Mutating a minibinder against a bacterial tRNA-specific adenosine deaminase

The starting design is a helical, 70-residue minibinder that rests its first and third helices against a bacterial tRNA-specific adenosine deaminase. Every structure and binding outcome here comes from computation, not experiment.

Target: MSCINNDDFFMKEALKEAKNAAQIGEVPVGAVVVAHGKIIARSHNQVQLLKDPTAHAELLAITAANNYLGSKYLIDCTLYVTLEPCVMCGGALYWSQLKRIVFGASDLKRGYRTLTASILHPKTEVEPNILEQECHKLLICFFKQRRNAIL

Starting design: QRLSEAQQYKRLRRQAVVYFLKIALEKAAKSDPALAEEIEELLAAFADGNPDPEAFQRLERIIDKFFARQ

Modelled complex:
């Protein structure tokens, strides 16, 4: 039995959240948390809105998932996020003990993988680069539009 | 007792920031003792769970030094 992970479907849901962020002028990163085939939390980047440099999509989505489950651990959950999590978020991801993390676009400058492979919990599975092109294009288009608007 | 959503966010934020600052401290301790001392002060402020606005400004500068957010 091999088709219970519909990663493309859930990453598209995270992309919808990323597009919502873009509409309000936030860097377009979106996230959903899935448990038992059901989305239990979703959020997007809100750094500007909350005036909090740590208000990343994955932290906000994990918070909502903890609240939904009434649990500080997410051992049966998969996080889908449209951009490779940053190093700072790695600490929260580690302690959340997620079963699985799926990300879209790689982040070669700020991604958690720029430090060490051991920054995440050793039992957490990682699936990189699901819908990578779509996730990357959204980011590129957002920054091009902002550059043009400044001009 | 169950934490509110705002308290749960602050808990996760503290965990993320403390983890990052410990990594940054290890790197700074090898090459820049003055920076390491600054990071130790900031680490104490965030581990306490009651950072003031200046602590967030300092955190942003440390984040920028080790990597930049777009």
């Amino acid at each position: 039995m091999s088709c219970i992970n519909n990663d493309d479907f859930f990453m598209k849901e995270a992309l919808k959240e990323a597009k919502n962020a873009a509409q309000i002028g936030e860097v377009p990163v979106g996230a959903v948390v899935v448990a038992h085939g059901k989305i239990i939390a979703r959020s997007h980047n809100q750094v500007q809105l909350l005036k909090d440099p740590t208000a990343h999509a994955e932290l906000l989505a994990i918070t909502a998932a903890n609240n939904y489950l009434g649990s500080k651990y997410l051992i049966d959950c998969t996080l889908y996020v449209t951009l490779e999590p940053c190093v700072m978020c790695g600490g929260a991801l580690y302690w959340s003990q997620l079963k699985r993390i799926v990300f879209g676009a790689s982040d070669l400058k700020r991604g958690y993988r720029t430090l060490t492979a051991s920054i995440l919990h050793p039992k957490t599975e990682v699936e990189p680069n699901i819908l990578e092109q779509e996730c990357h294009k959204l980011l590129i288009c957002f920054f091009k539009q902002r550059r043009n608007a400044i001009l | 007792q169950r934490l509110s959503e705002a308290q749960q966010y602050k808990r996760l934020r503290r965990q993320a920031v403390v983890y990052f600052l410990k990594i940054a401290l290890e790197k700074a301790a090898k090459s820049d003792p003055a920076l390491a001392e600054e990071i130790e002060e900031l680490l104490a402020a965030f581990a306490d769970g009651n950072p003031d606005p200046e602590a967030f400004q300092r955190l942003e500068r440390i984040i920028d030094k080790f990597f930049a957010r777009q």

Along binder helix 1, Tyr9 hydrogen-bonds to target Asp52 and Thr54, and Arg13 forms a salt bridge with that aspartate. Leu12 lies against target Ile62 and Thr63, while Ala16, Val17 and Phe20 gather around target Met88. From helix 3, Phe56 meets target Pro53, and Phe67 meets target Val87 and Arg110. Each design is made from, and compared with, the best so far, called the baseline.

1. Q: Could you tell me whether Q15M with F67W is likely to hurt the interaction? A: No, it probably stays the same. Met15 settles against target Trp95, which Gln15 only grazes. Trp67 keeps the phenylalanine's contacts with target Val87 and Arg110 and reaches Leu115 too. The added nonpolar contact brings no clear benefit, so neither mutation is kept.

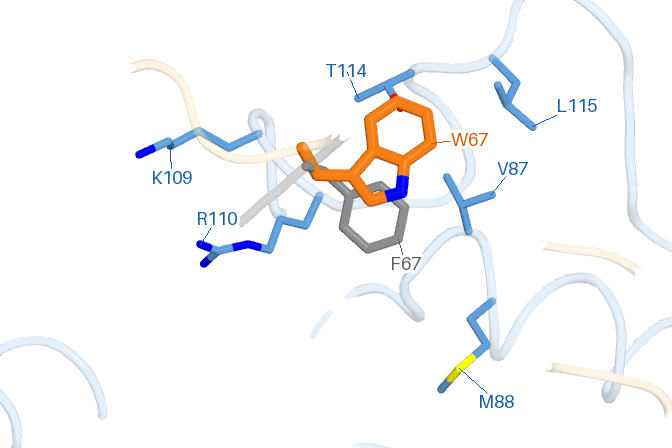
F67W, with the old side chain gray, the new one orange, and target residues including Val87, Arg110 and Leu115 blue. Dashes in these pictures mark polar contacts in a single prediction; some don't hold up in repeat predictions, and the text doesn't count them.

2. Q: In what direction, if any, would A16F move binding? A: Downward, by prediction. Ala16 sits against target Met88 and Ala92, whereas the phenylalanine design cannot be placed reliably. A ring probably needs more room than this close approach of helix 1 allows. The alanine stays.

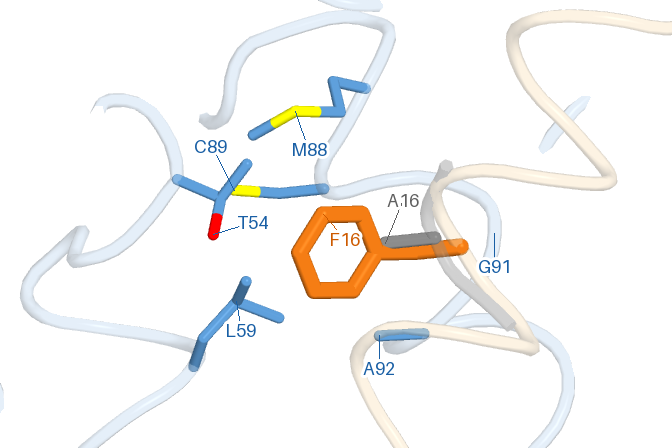
A16F, overlaid on the earlier design's pose, beside target Met88, Cys89 and Ala92.

3. Q: What is the expected affinity change for F56R? A: A decrease. Phe56 lies on target Pro53, and with arginine the binder's position becomes uncertain. Aromatic rings pair well with proline, and a flexible, charged side chain is plausibly a poor substitute. The baseline holds.

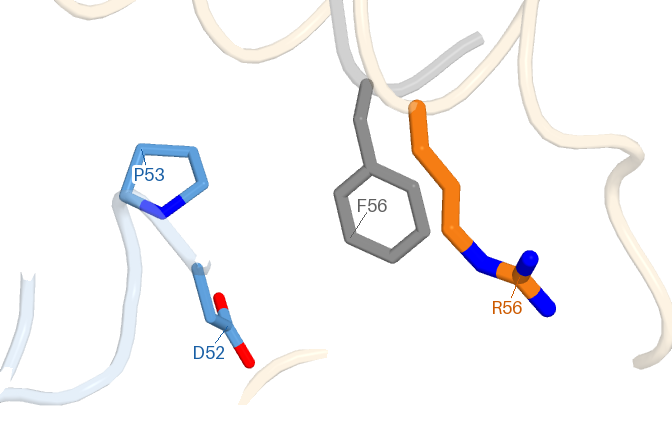
F56R, overlaid on the earlier design's pose, near target Asp52 and Pro53.

4. Q: Is R2S likely to hurt the interaction? A: No, predicted binding is about the same. Arg2, in a loop at the binder's start, only brushes target Gly70, so little seems lost when serine makes no lasting contact. Binder Glu60 picks up target Pro53, but the mutation is not carried forward.

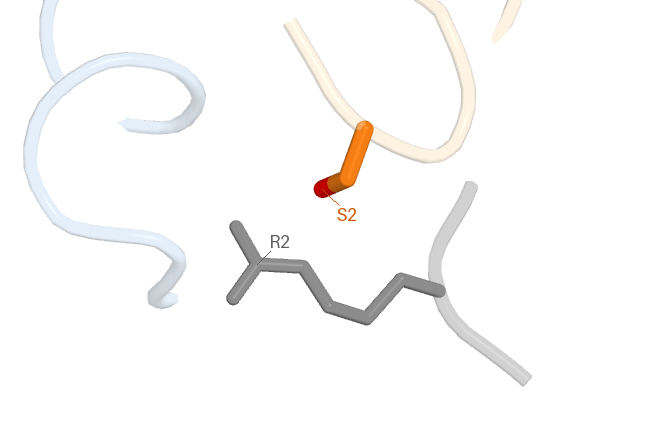
R2S, with the old binder overlaid on the new pose and no target residue close enough to draw.

5. Q: Which way, if any, would E5D with Y9N move binding? A: Downward, the model suggests, with no dependable binding arrangement. Glu5 merely skims target Thr63, Ala64 and Asn67, but Tyr9 bonds to target Asp52 and Thr54 and covers Leu60 and Thr63. Asparagine is probably too short to do both jobs, although the paired mutations cannot be separated. Both are dropped.

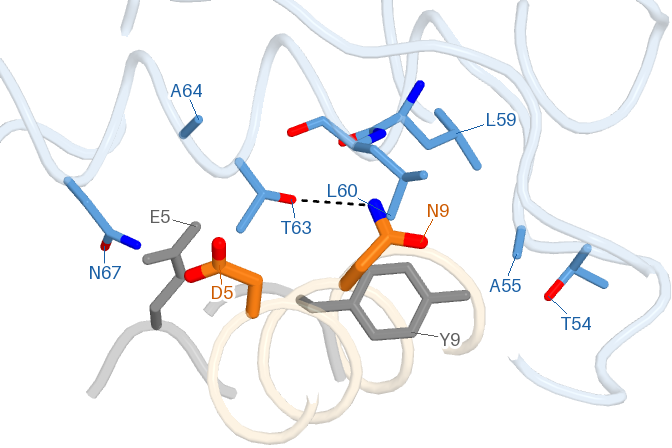
Y9N and E5D near target Thr54, Leu60, Thr63 and Asn67.

6. Q: What affinity change is expected from F67Y? A: An increase. Phe67 touches target Val87 and Arg110, while Tyr67 retains only Arg110. Elsewhere, binder Glu5, Phe56 and Glu60 gain contacts with target Asn67, Asp52 and Pro53, respectively. The hydroxyl may suit the polar surroundings of the Arg110 loop and let the binder sit a little differently. This design becomes the baseline.

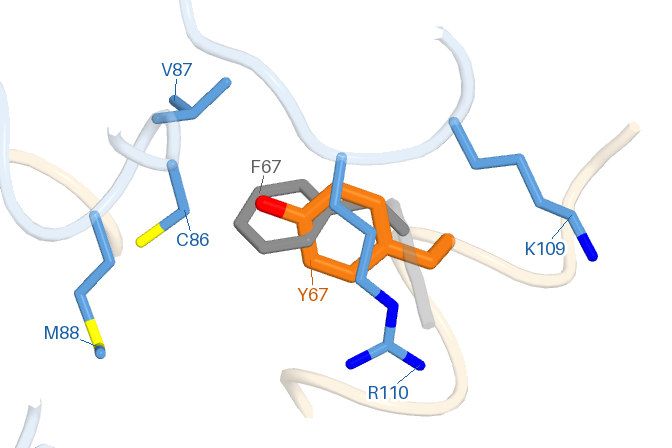
F67Y beside target Val87, Lys109 and Arg110.

7. Q: Would you expect Y9L with Y67F to hurt the interaction? A: Yes, it likely hurts a great deal, and no trustworthy placement emerges. Leucine cannot make Tyr9's hydrogen bonds to target Asp52 and Thr54, while Y67F undoes the previous gain beside target Arg110. Both may contribute, and the baseline keeps its tyrosines.

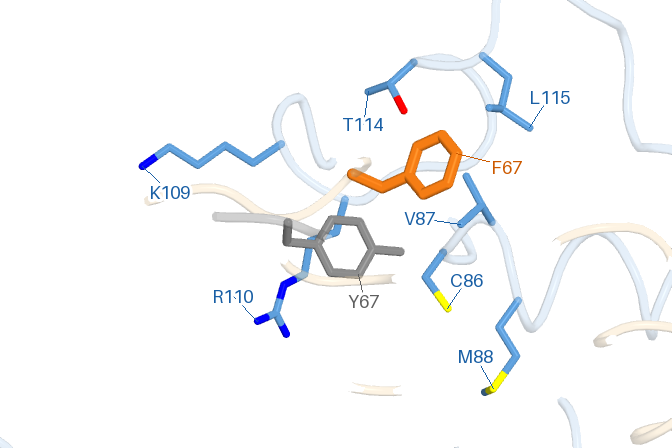
Y67F among target Val87, Arg110 and Leu115.

8. Q: In what direction, if any, would E5Y with A45V move binding? A: Upward, as computed. Glu5 reaches only target Asn67, whereas Tyr5 spreads across Thr63, Ala64 and Asn67, and binder Gln8 gains hydrogen bonds to that asparagine. Position 45, on helix 2, has no lasting target contact before or after. The ring's broader coverage is a plausible explanation, though it is not tested alone. Both mutations enter the baseline.

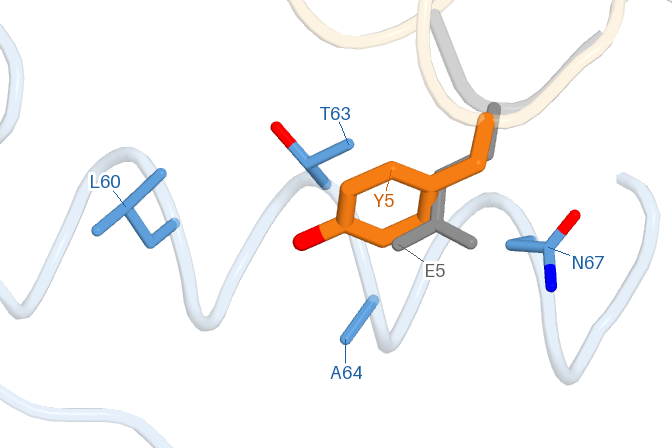
E5Y alongside target Thr63, Ala64 and Asn67.

9. Q: What is the expected affinity change for Y19K? A: A decrease. Lys19, on helix 1, still touches target Gly91 and Ile119, as the tyrosine does. Binder Ala16 and Phe20 gain contacts with target Ala92 and Val87, while binder Leu59 loses target Pro53. A charged chain probably suits this nonpolar patch less well than a flat ring. The lysine is discarded.

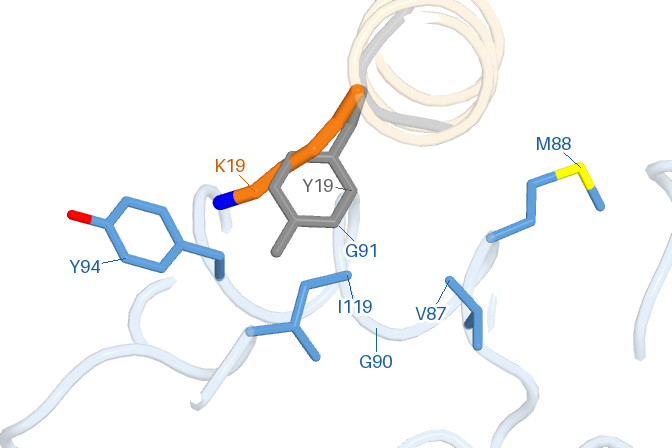
Y19K near target Gly90, Gly91, Tyr94 and Ile119.

10. Q: Could you say whether F20E with E60R is likely to hurt the interaction? A: Yes, the predicted loss is large, and the complex has no reliable arrangement. In the baseline, Phe20 rests on target Met88, while Glu60 hardly reaches target Pro53. Putting a carboxylate against methionine is the likelier cause, but the arginine may share responsibility. Neither is kept.

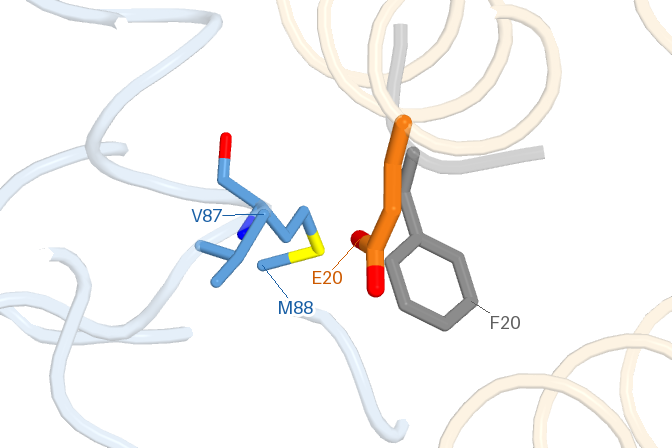
F20E beside target Val87 and Met88.

11. Q: Which way, if any, would L12Q with E60Y move binding? A: Sharply downward, in the prediction. Leu12 nestles against target Ile62 and Thr63, where a polar amide may be costly to bury. Tyrosine also adds bulk where Glu60 skirts target Pro53. The new design's placement is too uncertain to distinguish these explanations, and the baseline stands.

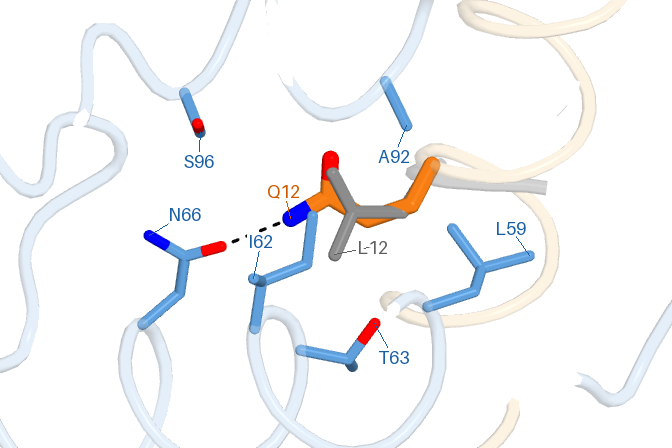
L12Q among target Ile62, Thr63 and Ala92.

12. Q: What affinity change is expected from Q8N? A: An increase. The shorter Asn8 keeps contact with target Asn66 but gives up Gln8's hydrogen bonds to target Asn67, which now bonds to the backbone of binder Tyr5. Binder Arg2 and Arg11 also reach target Gly70 and Lys72. Shortening the amide side chain may let this end of helix 1 settle better. Q8N joins the baseline.

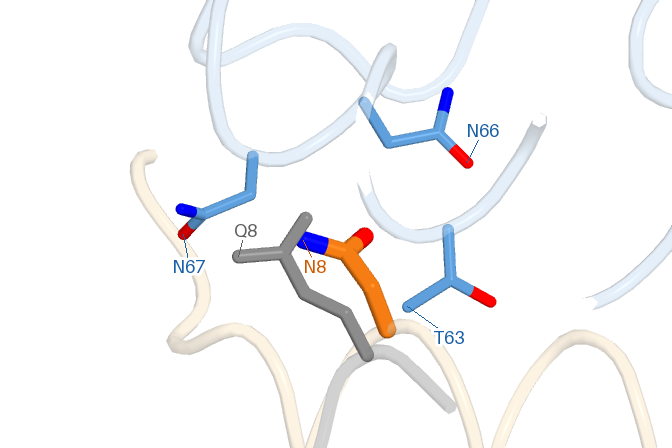
Q8N beside target Thr63, Asn66 and Asn67.

13. Q: Is D52S, in a binder loop, likely to hurt the interaction? A: Yes, it is predicted to hurt badly. Neither the binder's own Asp52 nor the serine holds any contact with the target. Yet binder Phe56 loses target Asp52, and binder Leu59 loses target Pro53. The aspartate may help position helix 3, though direct contacts do not explain so large a drop. It is retained.

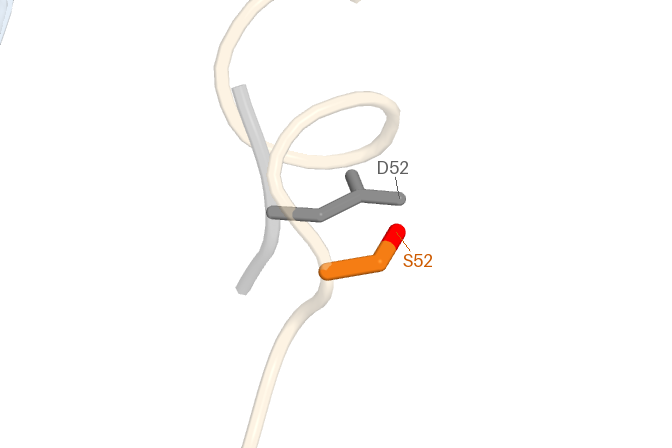
D52S in the binder, with no target residue close enough to draw.

14. Q: In what direction, if any, would F56L with Y67V move binding? A: Downward, as modelled. Leu56 keeps target Pro53 but loses target Asp52. Val67 touches target Lys109 and Arg110, but lacks the hydrogen bond that Tyr67 now makes to the Arg110 backbone. Either smaller side chain could loosen the hold of helix 3, so the cause is unresolved. The baseline is unchanged.

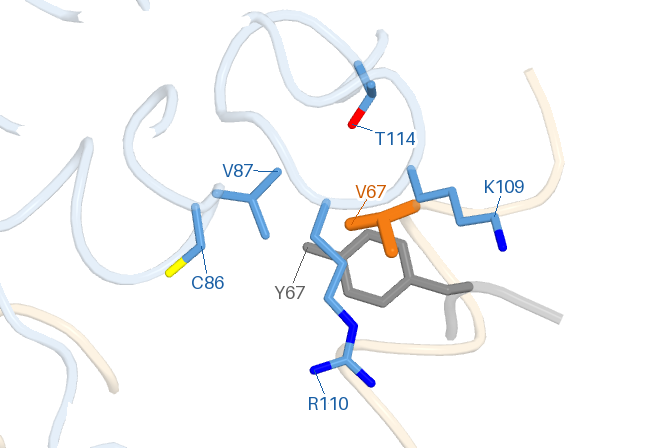
Y67V near target Val87, Lys109 and Arg110.

15. Q: What is the expected affinity change for Y19F with R69S? A: An increase. Phe19 preserves the tyrosine's contacts with target Gly91 and Ile119 and adds Val87, suggesting that a ring without a hydroxyl fits this nonpolar surface. Position 69, on helix 3, makes no persistent target contact in either form, although an indirect contribution remains possible. Both mutations are carried forward.

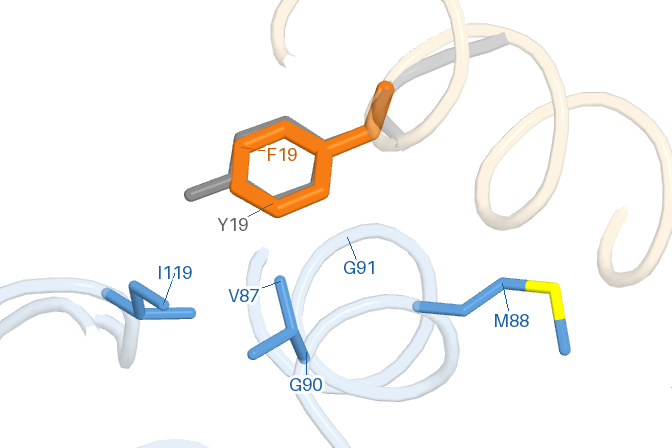
Y19F among target Val87, Gly91 and Ile119.

16. Q: Would you expect Q15I with E37A to hurt the interaction? A: No, it probably stays the same. Gln15 lies against target Ala92 and Trp95, and Ile15 keeps only Trp95. Position 37, on helix 2, does not engage the target either way. Taken with design 1, this suggests that position 15 is tolerant. Neither mutation is adopted.

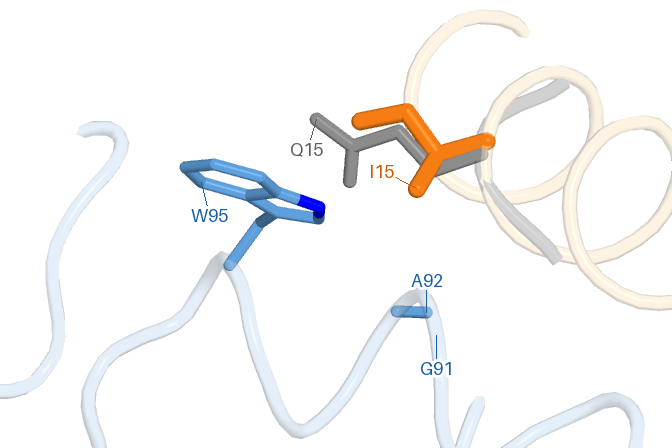
Q15I beside target Gly91, Ala92 and Trp95.

17. Q: Which way, if any, would Y5E with F56L move binding? A: Neither way; predicted binding roughly stays put. Glu5 keeps target Asn67 but gives up Thr63 and Ala64, while Leu56 here retains both target Asp52 and Pro53. This cautions against crediting Tyr5 alone for design 8, and hints that Y67V matters more than F56L in design 14. The baseline remains.

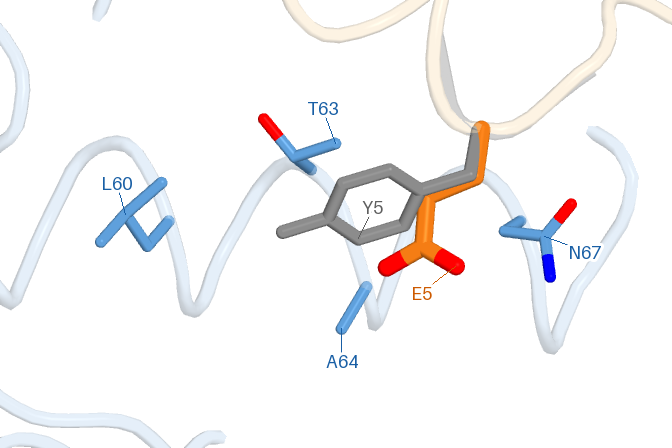
Y5E alongside target Thr63, Ala64 and Asn67.

18. Q: What affinity change is expected from I63A? A: None to speak of. Ile63, on helix 3, presses on target Met88, which alanine scarcely reaches. Neighbors may compensate: binder Leu59 now touches Met88, and Tyr67 moves its hydrogen bond from the backbone of target Arg110 to that of Met88. The mutation is not kept.

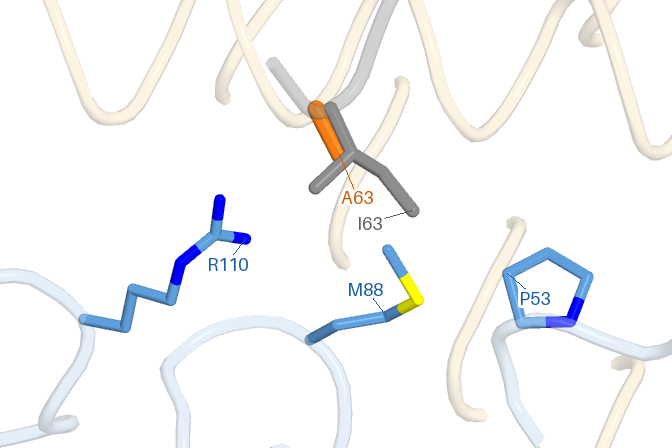
I63A near target Pro53, Met88 and Arg110.

The best overall is design 15, which carries E5Y, Q8N, Y19F, A45V, F67Y and R69S. It is predicted to bind far better than the starting design, and its interface is modelled with confidence.

Final design: QRLSYAQNYKRLRRQAVVFFLKIALEKAAKSDPALAEEIEELLAVFADGNPDPEAFQRLERIIDKFYASQ

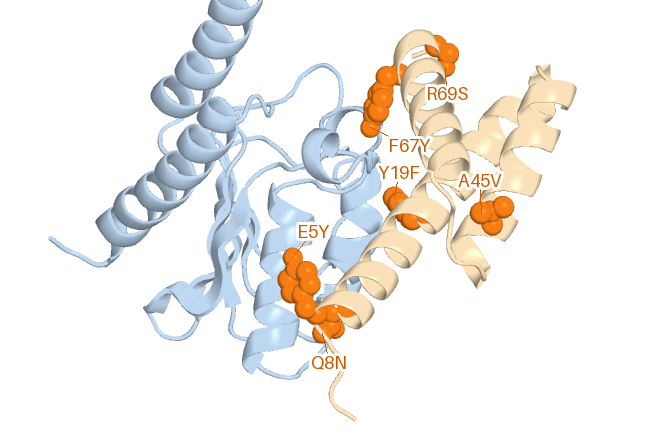
The whole final complex, with the target pale blue, the binder pale orange and side chains that differ from the start as orange spheres.

The predictions favor a first helix that combines polar anchors with a nonpolar face. Binder Tyr9 supplies both a ring and hydrogen bonds to target Asp52 and Thr54, with Arg13 pairing with the aspartate. Hydrophobic Leu12 and Phe20 cover target Ile62 and Met88, respectively. Designs replacing Tyr9, Leu12 or Phe20 all fare worse, though always with a second mutation present. Single mutations give firmer support for small alanine over phenylalanine at 16, asparagine over glutamine at 8, and an aromatic ring over lysine at 19.

On helix 3, the predictions favor a nonpolar side chain at 56 against target Pro53 and tyrosine at 67, where it can bond to the target backbone around Val87 and Arg110. Binder positions 2, 5, 15 and 63 appear more forgiving. The changes to avoid, by these predictions, are added bulk at 16, charged or polar replacements in the nonpolar patches at 12, 19, 20 and 56, and loss of the binder's loop Asp52, which seems to matter without any lasting contact of its own.